# Nanobody design against a Lin0512 family protein

The target is a Lin0512 family protein from Thermodesulfobium.

Target sequence: MKKRLLIEMGMGVDQHGQSPTKAAIKAIKNAIQNVYITGLIEIFNVKNLSEIEIVAELALPHPAEVNIEEVKKAFPIQGNIEVIVKEGGMSIRALKIEELKDISNEIIICCAAVSVFVNVN

Starting nanobody, numbered sequentially along the chain: EVQLVESGGGQVETGGSLRLSCQASGSLFSIFFVAWFRQRPGKEREFVATIIIKDDRTTYGSSVKGRFTISRDNAKSTVYLQMNSLKPEDTAVYYCYAWGEDDNSWGQGTQVTVSS

Predicted starting complex, target first:
Amino acid sequence: MKKRLLIEMGMGVDQHGQSPTKAAIKAIKNAIQNVYITGLIEIFNVKNLSEIEIVAELALPHPAEVNIEEVKKAFPIQGNIEVIVKEGGMSIRALKIEELKDISNEIIICCAAVSVFVNVN
Amino acid sequence: EVQLVESGGGQVETGGSLRLSCQASGSLFSIFFVAWFRQRPGKEREFVATIIIKDDRTTYGSSVKGRFTISRDNAKSTVYLQMNSLKPEDTAVYYCYAWGEDDNSWGQGTQVTVSS
Repeated sequence: MKKRLLIEMGMGVDQHGQSPTKAAIKAIKNAIQNVYITGLIEIFNVKNLSEIEIVAELALPHPAEVNIEEVKKAFPIQGNIEVIVKEGGMSIRALKIEELKDISNEIIICCAAVSVFVNVN
Repeated sequence: EVQLVESGGGQVETGGSLRLSCQASGSLFSIFFVAWFRQRPGKEREFVATIIIKDDRTTYGSSVKGRFTISRDNAKSTVYLQMNSLKPEDTAVYYCYAWGEDDNSWGQGTQVTVSS
């Protein structure tokens, strides 16, 4: 049985609007950057890593364009990492100019929820 | 991409000390943590120590706790690993790793050899 040890939430923005993967990575890093980075490193360095699972749920525009392998590399240590992408977040037109609206600088906002699960009997 | 350059490796006798340095190519401001890992001959890379840049919290692997100290100097954009009471089993390639806002980076590694 898996129990959620913790959940952290984050948001990532890609100002170029063309890189859903970059927005996703920033969202994950925003979710886990502070005190929880130490906990993740300690968890990954214990011999029971097979009993730890990380699930990153990402909501953003253009979910099919996300490079899952690059997102997994954003975590500080390899482990049991599942990345789930879905439609969500926000797509915002670059503010200044409607004159470039067809090629506009789309701003992508990704929301992330990063959960750490442990197996318990 | 942040570039990391390790230095300070070398050969030392058992019981000796070395200080490794990991210099980042920019300020540490955008880096969340820096860690040292090592790869002993025939072994997988293992965690040695980490420091959280924001608040200087440190964590150590059990095999080095009490003997190694990680620290940093923001003005020099450098993280140090002070290694005391060295043992032959500390012989390894030591890698610096930075995990930060924009990307993750490994250094090239520096060899530490502890002779008996």

All structures and binding effects described here are computed, not measured.

Candidate 1. Phe33Tyr + Tyr97Phe + Gly100Ile alters the nanobody's CDR1 and CDR3. Phe33 and Tyr97 rest against target Pro76, Tyr97 also hydrogen-bonds to its backbone, and the Gly100 backbone bonds to target Lys29. The candidate is predicted to bind far worse than the starting design, which remains the current lead. No reliable pose emerges. Losing the Tyr97 hydroxyl or crowding position 100 could each contribute.

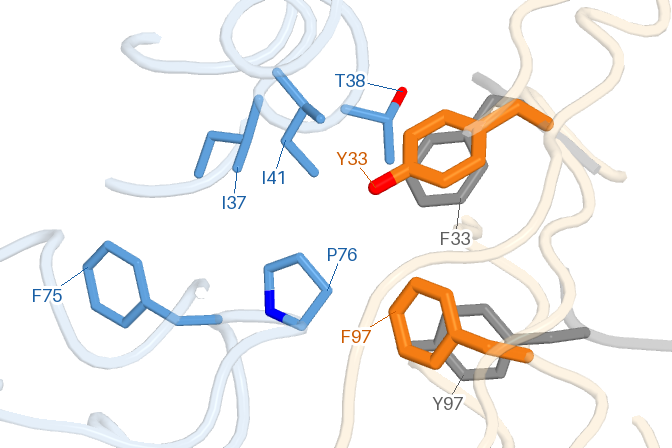
Phe33Tyr and Tyr97Phe near target Ile37, Ile41 and Pro76, with old side chains gray, new ones orange and target residues blue. Throughout, dashed lines are the polar contacts of just the one model drawn; a bond that most other predictions lack is treated as absent in the text.

Candidate 2. Phe32Tyr + Trp99Phe changes two aromatics lying against target Lys29 and Gln33. Trp99 also contacts target Ile32, Ala74 and Pro76 and hydrogen-bonds to the Ala74 backbone. The pair is predicted to weaken binding, and the pose is uncertain. Phenylalanine lacks the indole's breadth and NH donor, a plausible cause.

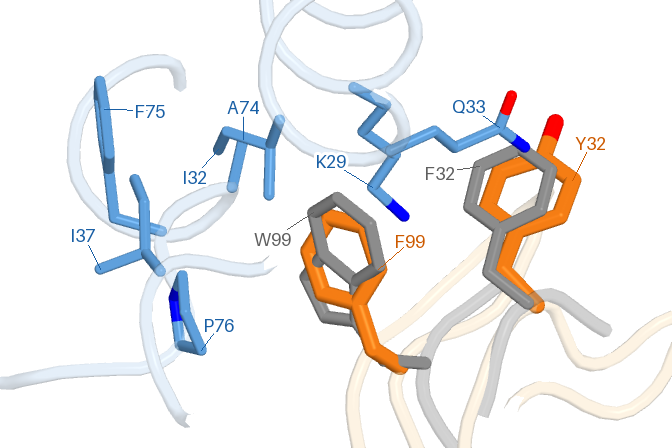
Trp99Phe and Phe32Tyr with target Lys29, Ile32, Gln33, Ala74 and Pro76.

Candidate 3. Phe33Met + Gly100Ala replaces the ring on target Pro76 and the glycine bonded to target Lys29. Predicted binding is about unchanged, so the current lead stays. Met33 only grazes target Ile37, Ile41 and Pro76, while Ala100 keeps the backbone bond. These mild nonpolar replacements seem tolerated together.

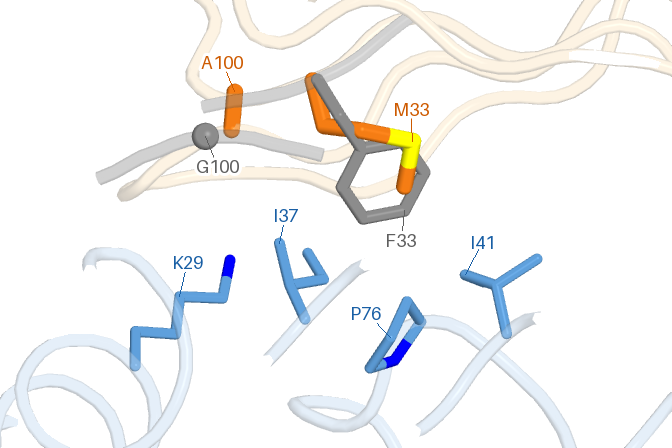
Phe33Met and Gly100Ala with target Lys29, Ile37, Ile41 and Pro76.

Candidate 4. Gly100Asp + Asn104Lys puts charges into CDR3, where both original residues hydrogen-bond to target Lys29 and Asn104 also bonds to the target backbone at Lys73 and Ala74. By the score, the result is far inferior. It has no dependable pose. Lys104 may be repelled by the target lysines, and aspartate may not fit the space glycine occupies.

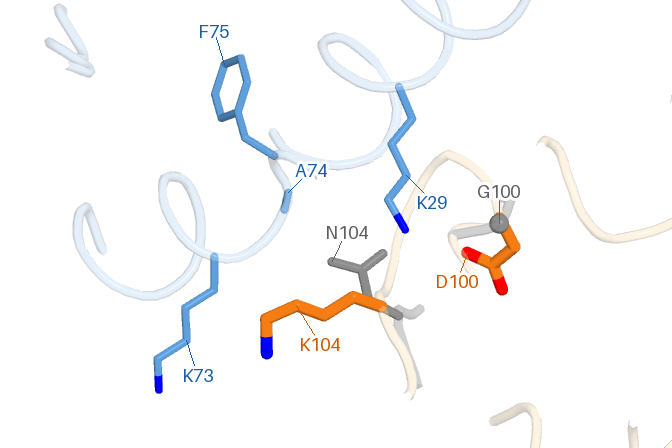
Asn104Lys and Gly100Asp overlaid on the earlier pose, with target Lys29, Lys73 and Ala74.

Candidate 5. Ile52Thr + Tyr97Phe + Gly100Ala changes a CDR2 residue with no consistent target contact, along with those bonded to target Pro76 and Lys29. It is predicted to bind worse, and its placement is unresolved. Since Ala100 is tolerated in candidate 3, the missing tyrosine hydroxyl or the more polar Thr52 is a likelier cause.

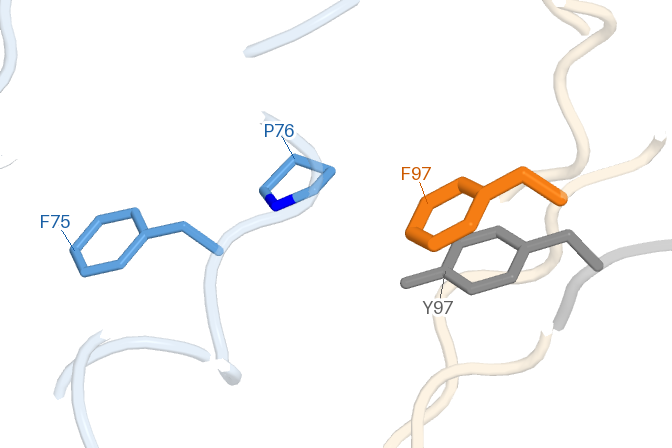
Tyr97Phe beside target Phe75 and Pro76.

Candidate 6. Thr59Ser + Asp103Ala trims CDR2 Thr59, which brushes target Glu42, and CDR3 Asp103, which brushes target Lys29. The pair is predicted to strengthen binding and becomes the current lead. Ser59 hydrogen-bonds to Glu42, while Ala103 remains peripheral. Nanobody Thr50 gains contact with target Thr38, and framework Lys65 forms a salt bridge with Glu42. The smaller serine may let this side settle closer, though neither substitution is tested alone.

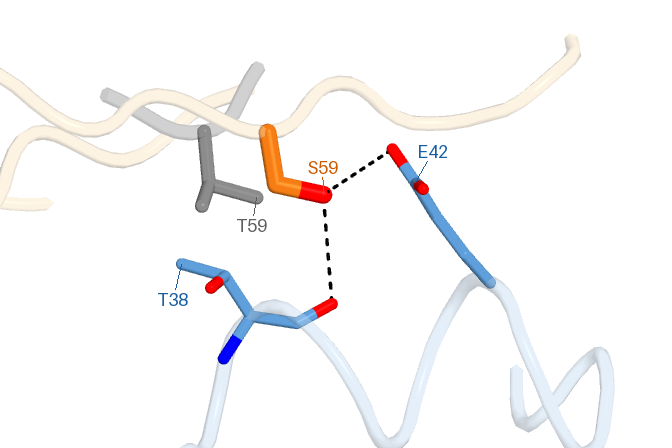
Thr59Ser with target Thr38 and Glu42.

Candidate 7. Phe32Ser + Phe33Tyr makes the CDR1 residues on target Gln33 and Pro76 more polar. This candidate is predicted to bind far worse, with no trustworthy pose. Serine gives up the ring's packing surface, and the added tyrosine hydroxyl may suit its nonpolar surroundings poorly.

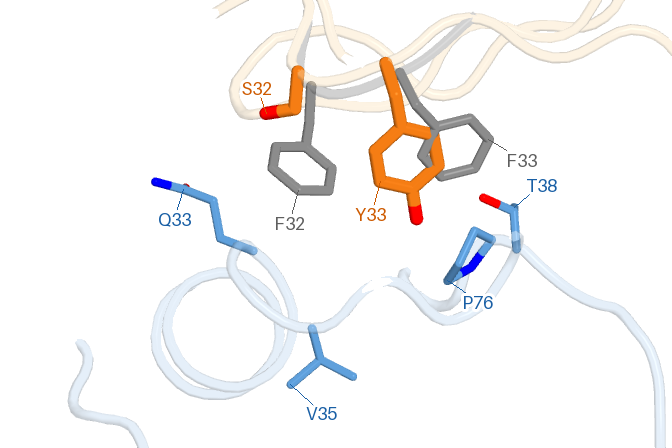
Phe33Tyr and Phe32Ser with target Gln33, Val35, Thr38 and Pro76.

Candidate 8. Phe33Leu + Ser59Thr + Ala103Asp replaces the ring on target Pro76 and reverts the residues bonded to target Glu42 and skimming target Lys29. The combination is inferior by the score. The nanobody shifts: Leu33 meets target Ile37 and Ile41, and nanobody Phe47, Ile52 and Trp99 gain contacts. However, Thr59 touches Glu42 without a hydrogen bond, and the Lys65 salt bridge and Thr50 contact disappear. The new packing apparently fails to compensate.

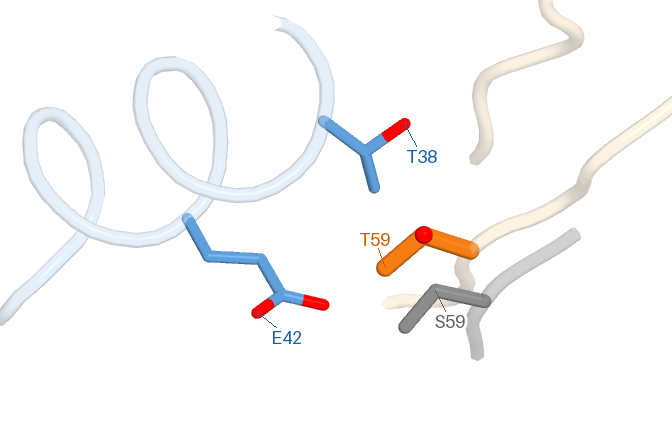
Ser59Thr with target Thr38 and Glu42.

Candidate 9. Gly100Ala + Ala103Asp changes two residues by target Lys29, the first bonded through its backbone and the second only just in reach. Together they are predicted to weaken binding. Both keep their interactions, and nanobody Asn104 even gains a hydrogen bond to Lys29, so the contacts do not explain the loss. Candidates 3 and 6 tentatively point to Asp103.

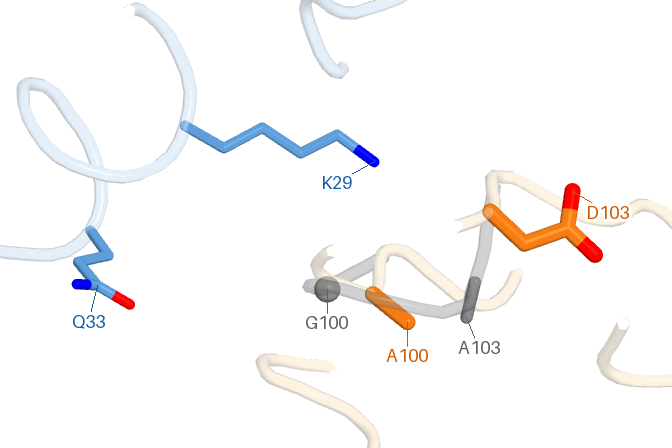
Gly100Ala and Ala103Asp with target Lys29 and Gln33.

Candidate 10. Trp99Ile + Gly100Gln alters the core of CDR3. Trp99 spans target Lys29, Ile32, Phe75 and Pro76 and bonds to the target Ala74 backbone, while Gly100 bonds to Lys29. The candidate is predicted to bind far worse and cannot be placed reliably. Isoleucine cannot reproduce the indole's surface or hydrogen bond, and glutamine may crowd the loop.

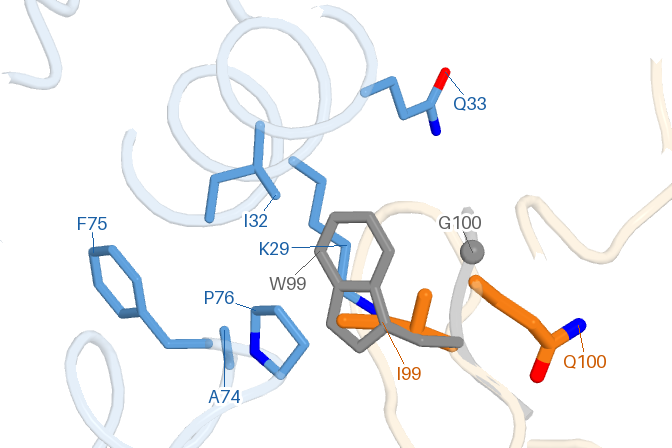
Trp99Ile and Gly100Gln overlaid on the earlier pose, with target Lys29, Ile32, Ala74 and Pro76.

Candidate 11. Thr50Ile + Glu101Asp changes a CDR2 residue against target Thr38 and a CDR3 residue that grazes target Lys29. Superior by the score, it becomes the current lead. Ile50 reaches target Phe44, and nanobody Ser59 gains contact with target Ile41. Asp101 hydrogen-bonds to target Gln33 and, through its backbone, to Lys29. Added nonpolar packing and a shorter, better-placed carboxylate may both help.

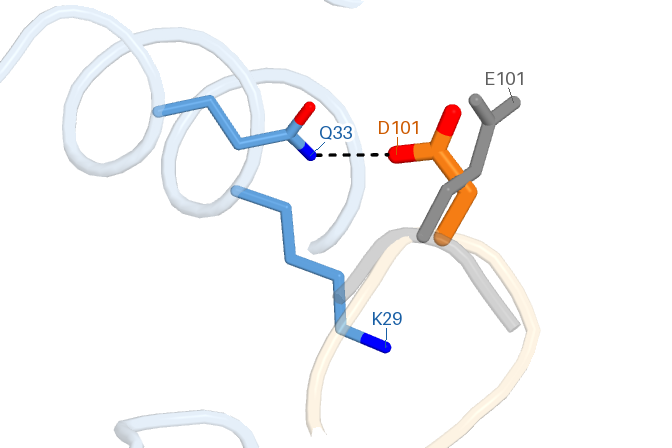
Glu101Asp with target Lys29 and Gln33.

Candidate 12. Ile50Thr + Ser59Thr + Asn104Val replaces the residues against target Phe44 and Ile41 and the amide bonded to the target Lys73 backbone. It is predicted to bind far worse, and no clear pose results. Both threonines occur in earlier designs with defined poses, which casts suspicion on valine, a side chain unable to hydrogen-bond.

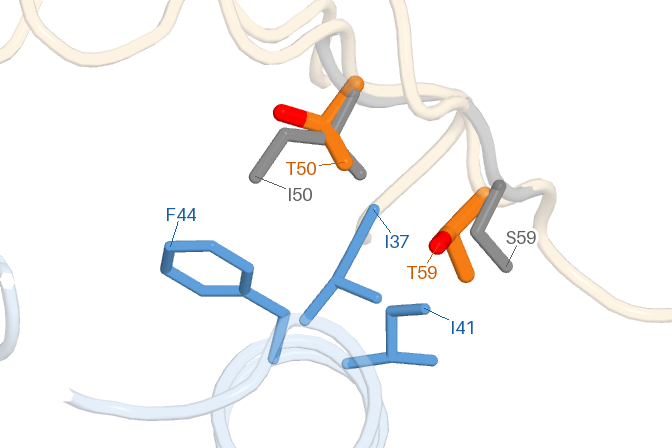
Ser59Thr and Ile50Thr overlaid on the earlier pose, with target Ile37, Ile41 and Phe44.

Candidate 13. Phe33Tyr + Ile52Tyr enlarges Phe33, which contacts target Phe44 and Pro76, and Ile52, which now contacts target Ile37. The substitutions are predicted to weaken binding greatly. The pose moves, leaving Tyr33 against Ile37 and Tyr52 against target Asn34. Nanobody Ser59 loses target Ile41, and Asp101 loses its bond to target Gln33. The larger, more polar side chains probably displace the nanobody.

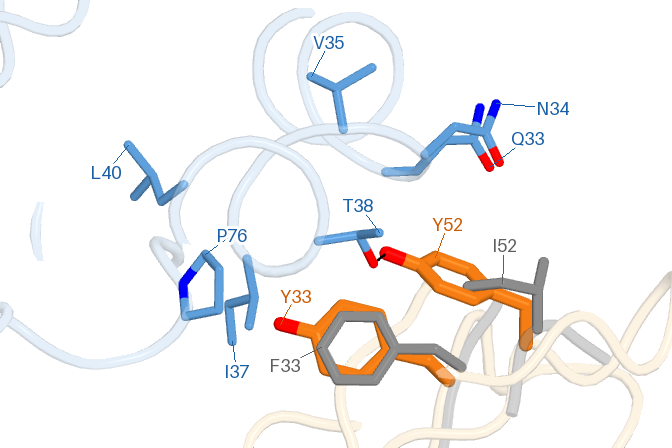
Ile52Tyr and Phe33Tyr with target Gln33, Asn34, Ile37 and Pro76.

Candidate 14. Ile50Leu + Asn104Pro changes the residues touching target Phe44 and bonding to the target Lys73 backbone. The pair is inferior by the score. Leu50 makes only glancing contact with target Ile37, Thr38 and Ile41. Pro104 lies against target Ala74 but cannot donate a hydrogen bond, and nanobody Asp101 loses its bond to target Gln33. Looser packing and fewer polar links are likely reasons.

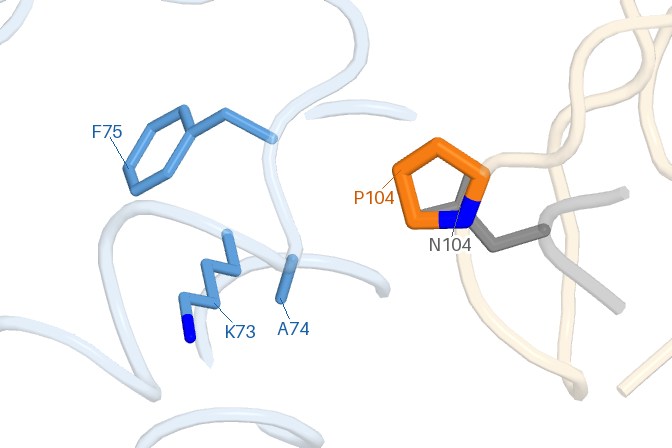
Asn104Pro with target Lys73, Ala74 and Phe75.

Candidate 15. Phe32Asn + Ile50Val shrinks the side chains against target Gln33 and Phe44. The candidate is predicted to bind far worse. Asn32 scarcely reaches Gln33, and Val50 only brushes target Thr38, suggesting that too much packing surface is gone.

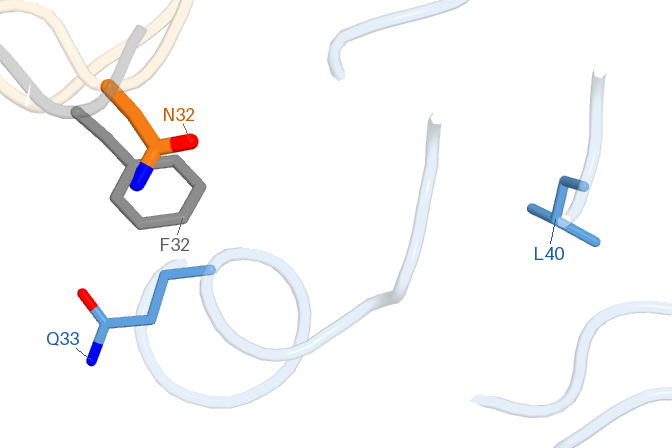
Phe32Asn with target Gln33 and Leu40.

Candidate 16. Gly100Asp + Asp101Glu + Asn104Thr changes the CDR3 residues that hydrogen-bond to target Lys29, Gln33 and the Lys73 backbone. By the score it is far inferior, and its pose is undetermined. As in candidate 4, extra acid near Lys29 brings no evident benefit, so precise loop geometry may matter more than net charge.

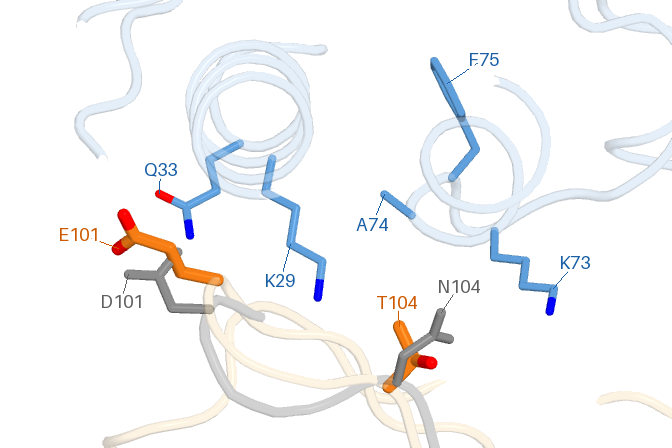
Asp101Glu and Asn104Thr with target Lys29, Gln33, Lys73 and Ala74.

Candidate 17. Asp56Gly + Arg57Asn + Thr58Tyr rewrites a stretch of CDR2. Asp56 has no lasting target contact, Arg57 lies against target Ile37, and Thr58 grazes it. The candidate is predicted to bind better and becomes the current lead. Gly56 stays clear of the target, Asn57 lightly touches target Tyr36 and Thr38, and Tyr58 skims Thr38. These sparse contacts do not explain the gain, which might reflect a changed loop shape.

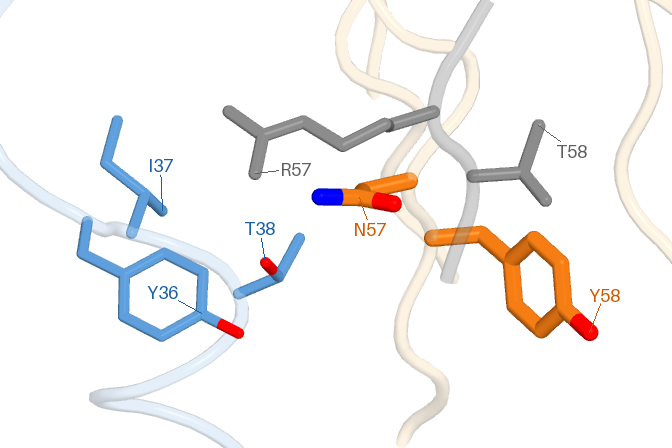
Arg57Asn and Thr58Tyr with target Tyr36, Ile37 and Thr38.

Candidate 18. Ser59Thr + Asp101Glu + Ala103Asp restores starting residues. Ser59 contacts target Thr38 and Ile41 and bonds to target Glu42, Asp101 bonds to target Lys29 and Gln33, and Ala103 brushes Lys29. The reversions are predicted to weaken binding. Thr59 and Asp103 keep the same contacts, and nanobody Asn104 gains bonds to Lys29 and the target Ala74 backbone. Glu101, however, loses both hydrogen bonds, the most visible possible cause.

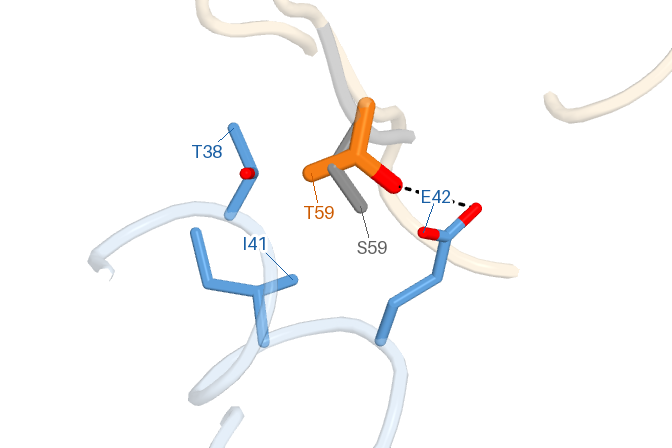
Ser59Thr with target Thr38, Ile41 and Glu42.

The best design overall is candidate 17, which carries Thr50Ile + Asp56Gly + Arg57Asn + Thr58Tyr + Thr59Ser + Glu101Asp + Asp103Ala. It is predicted to bind far better than the starting nanobody, with a confidently modelled interface.

Final sequence: EVQLVESGGGQVETGGSLRLSCQASGSLFSIFFVAWFRQRPGKEREFVAIIIIKDGNYSYGSSVKGRFTISRDNAKSTVYLQMNSLKPEDTAVYYCYAWGDDANSWGQGTQVTVSS

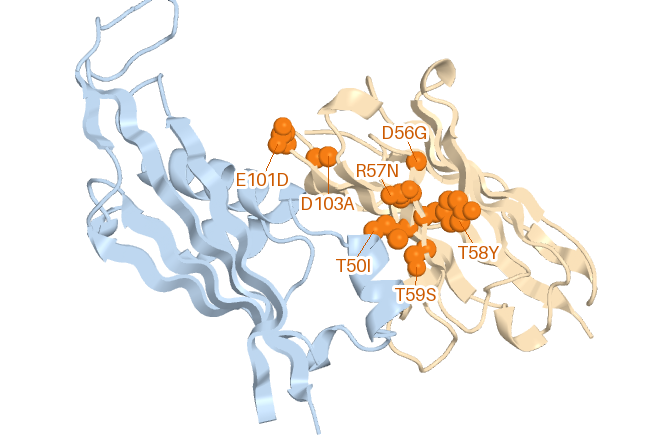
The final complex, with the target pale blue, the nanobody pale orange and side chains that differ from the start as orange spheres.

The predictions favor a binder that combines aromatic packing with short hydrogen-bonding side chains, although substitutions come in groups and individual roles remain inferred. In CDR3, they favor Trp99 across target Lys29, Ile32, Gln33 and Pro76, bonded to the Ala74 backbone, with Tyr97 also on Pro76. Gly100 and Asp101 hold Lys29 through their backbones, Asp101 also bonds to Gln33, and Asn104 bonds to the target Lys73 backbone.

Target Gln33, Ile37, Thr38, Ile41 and Pro76 take nonpolar packing from nanobody Phe32, Phe33, Phe47 and Ile52. Target Glu42 suits a small hydroxyl donor and a positive charge, supplied by Ser59 and Lys65. Ile50, Ala103 and the Gly56–Asn57–Tyr58 stretch are also favored, though they make no firm contacts in the final model.

The predictions argue against tyrosine at nanobody position 33, small polar residues at 32, anything larger than alanine at 100, and replacing Tyr97, Trp99 or Asn104. They also disfavor returning to Thr59, Glu101 or Asp103.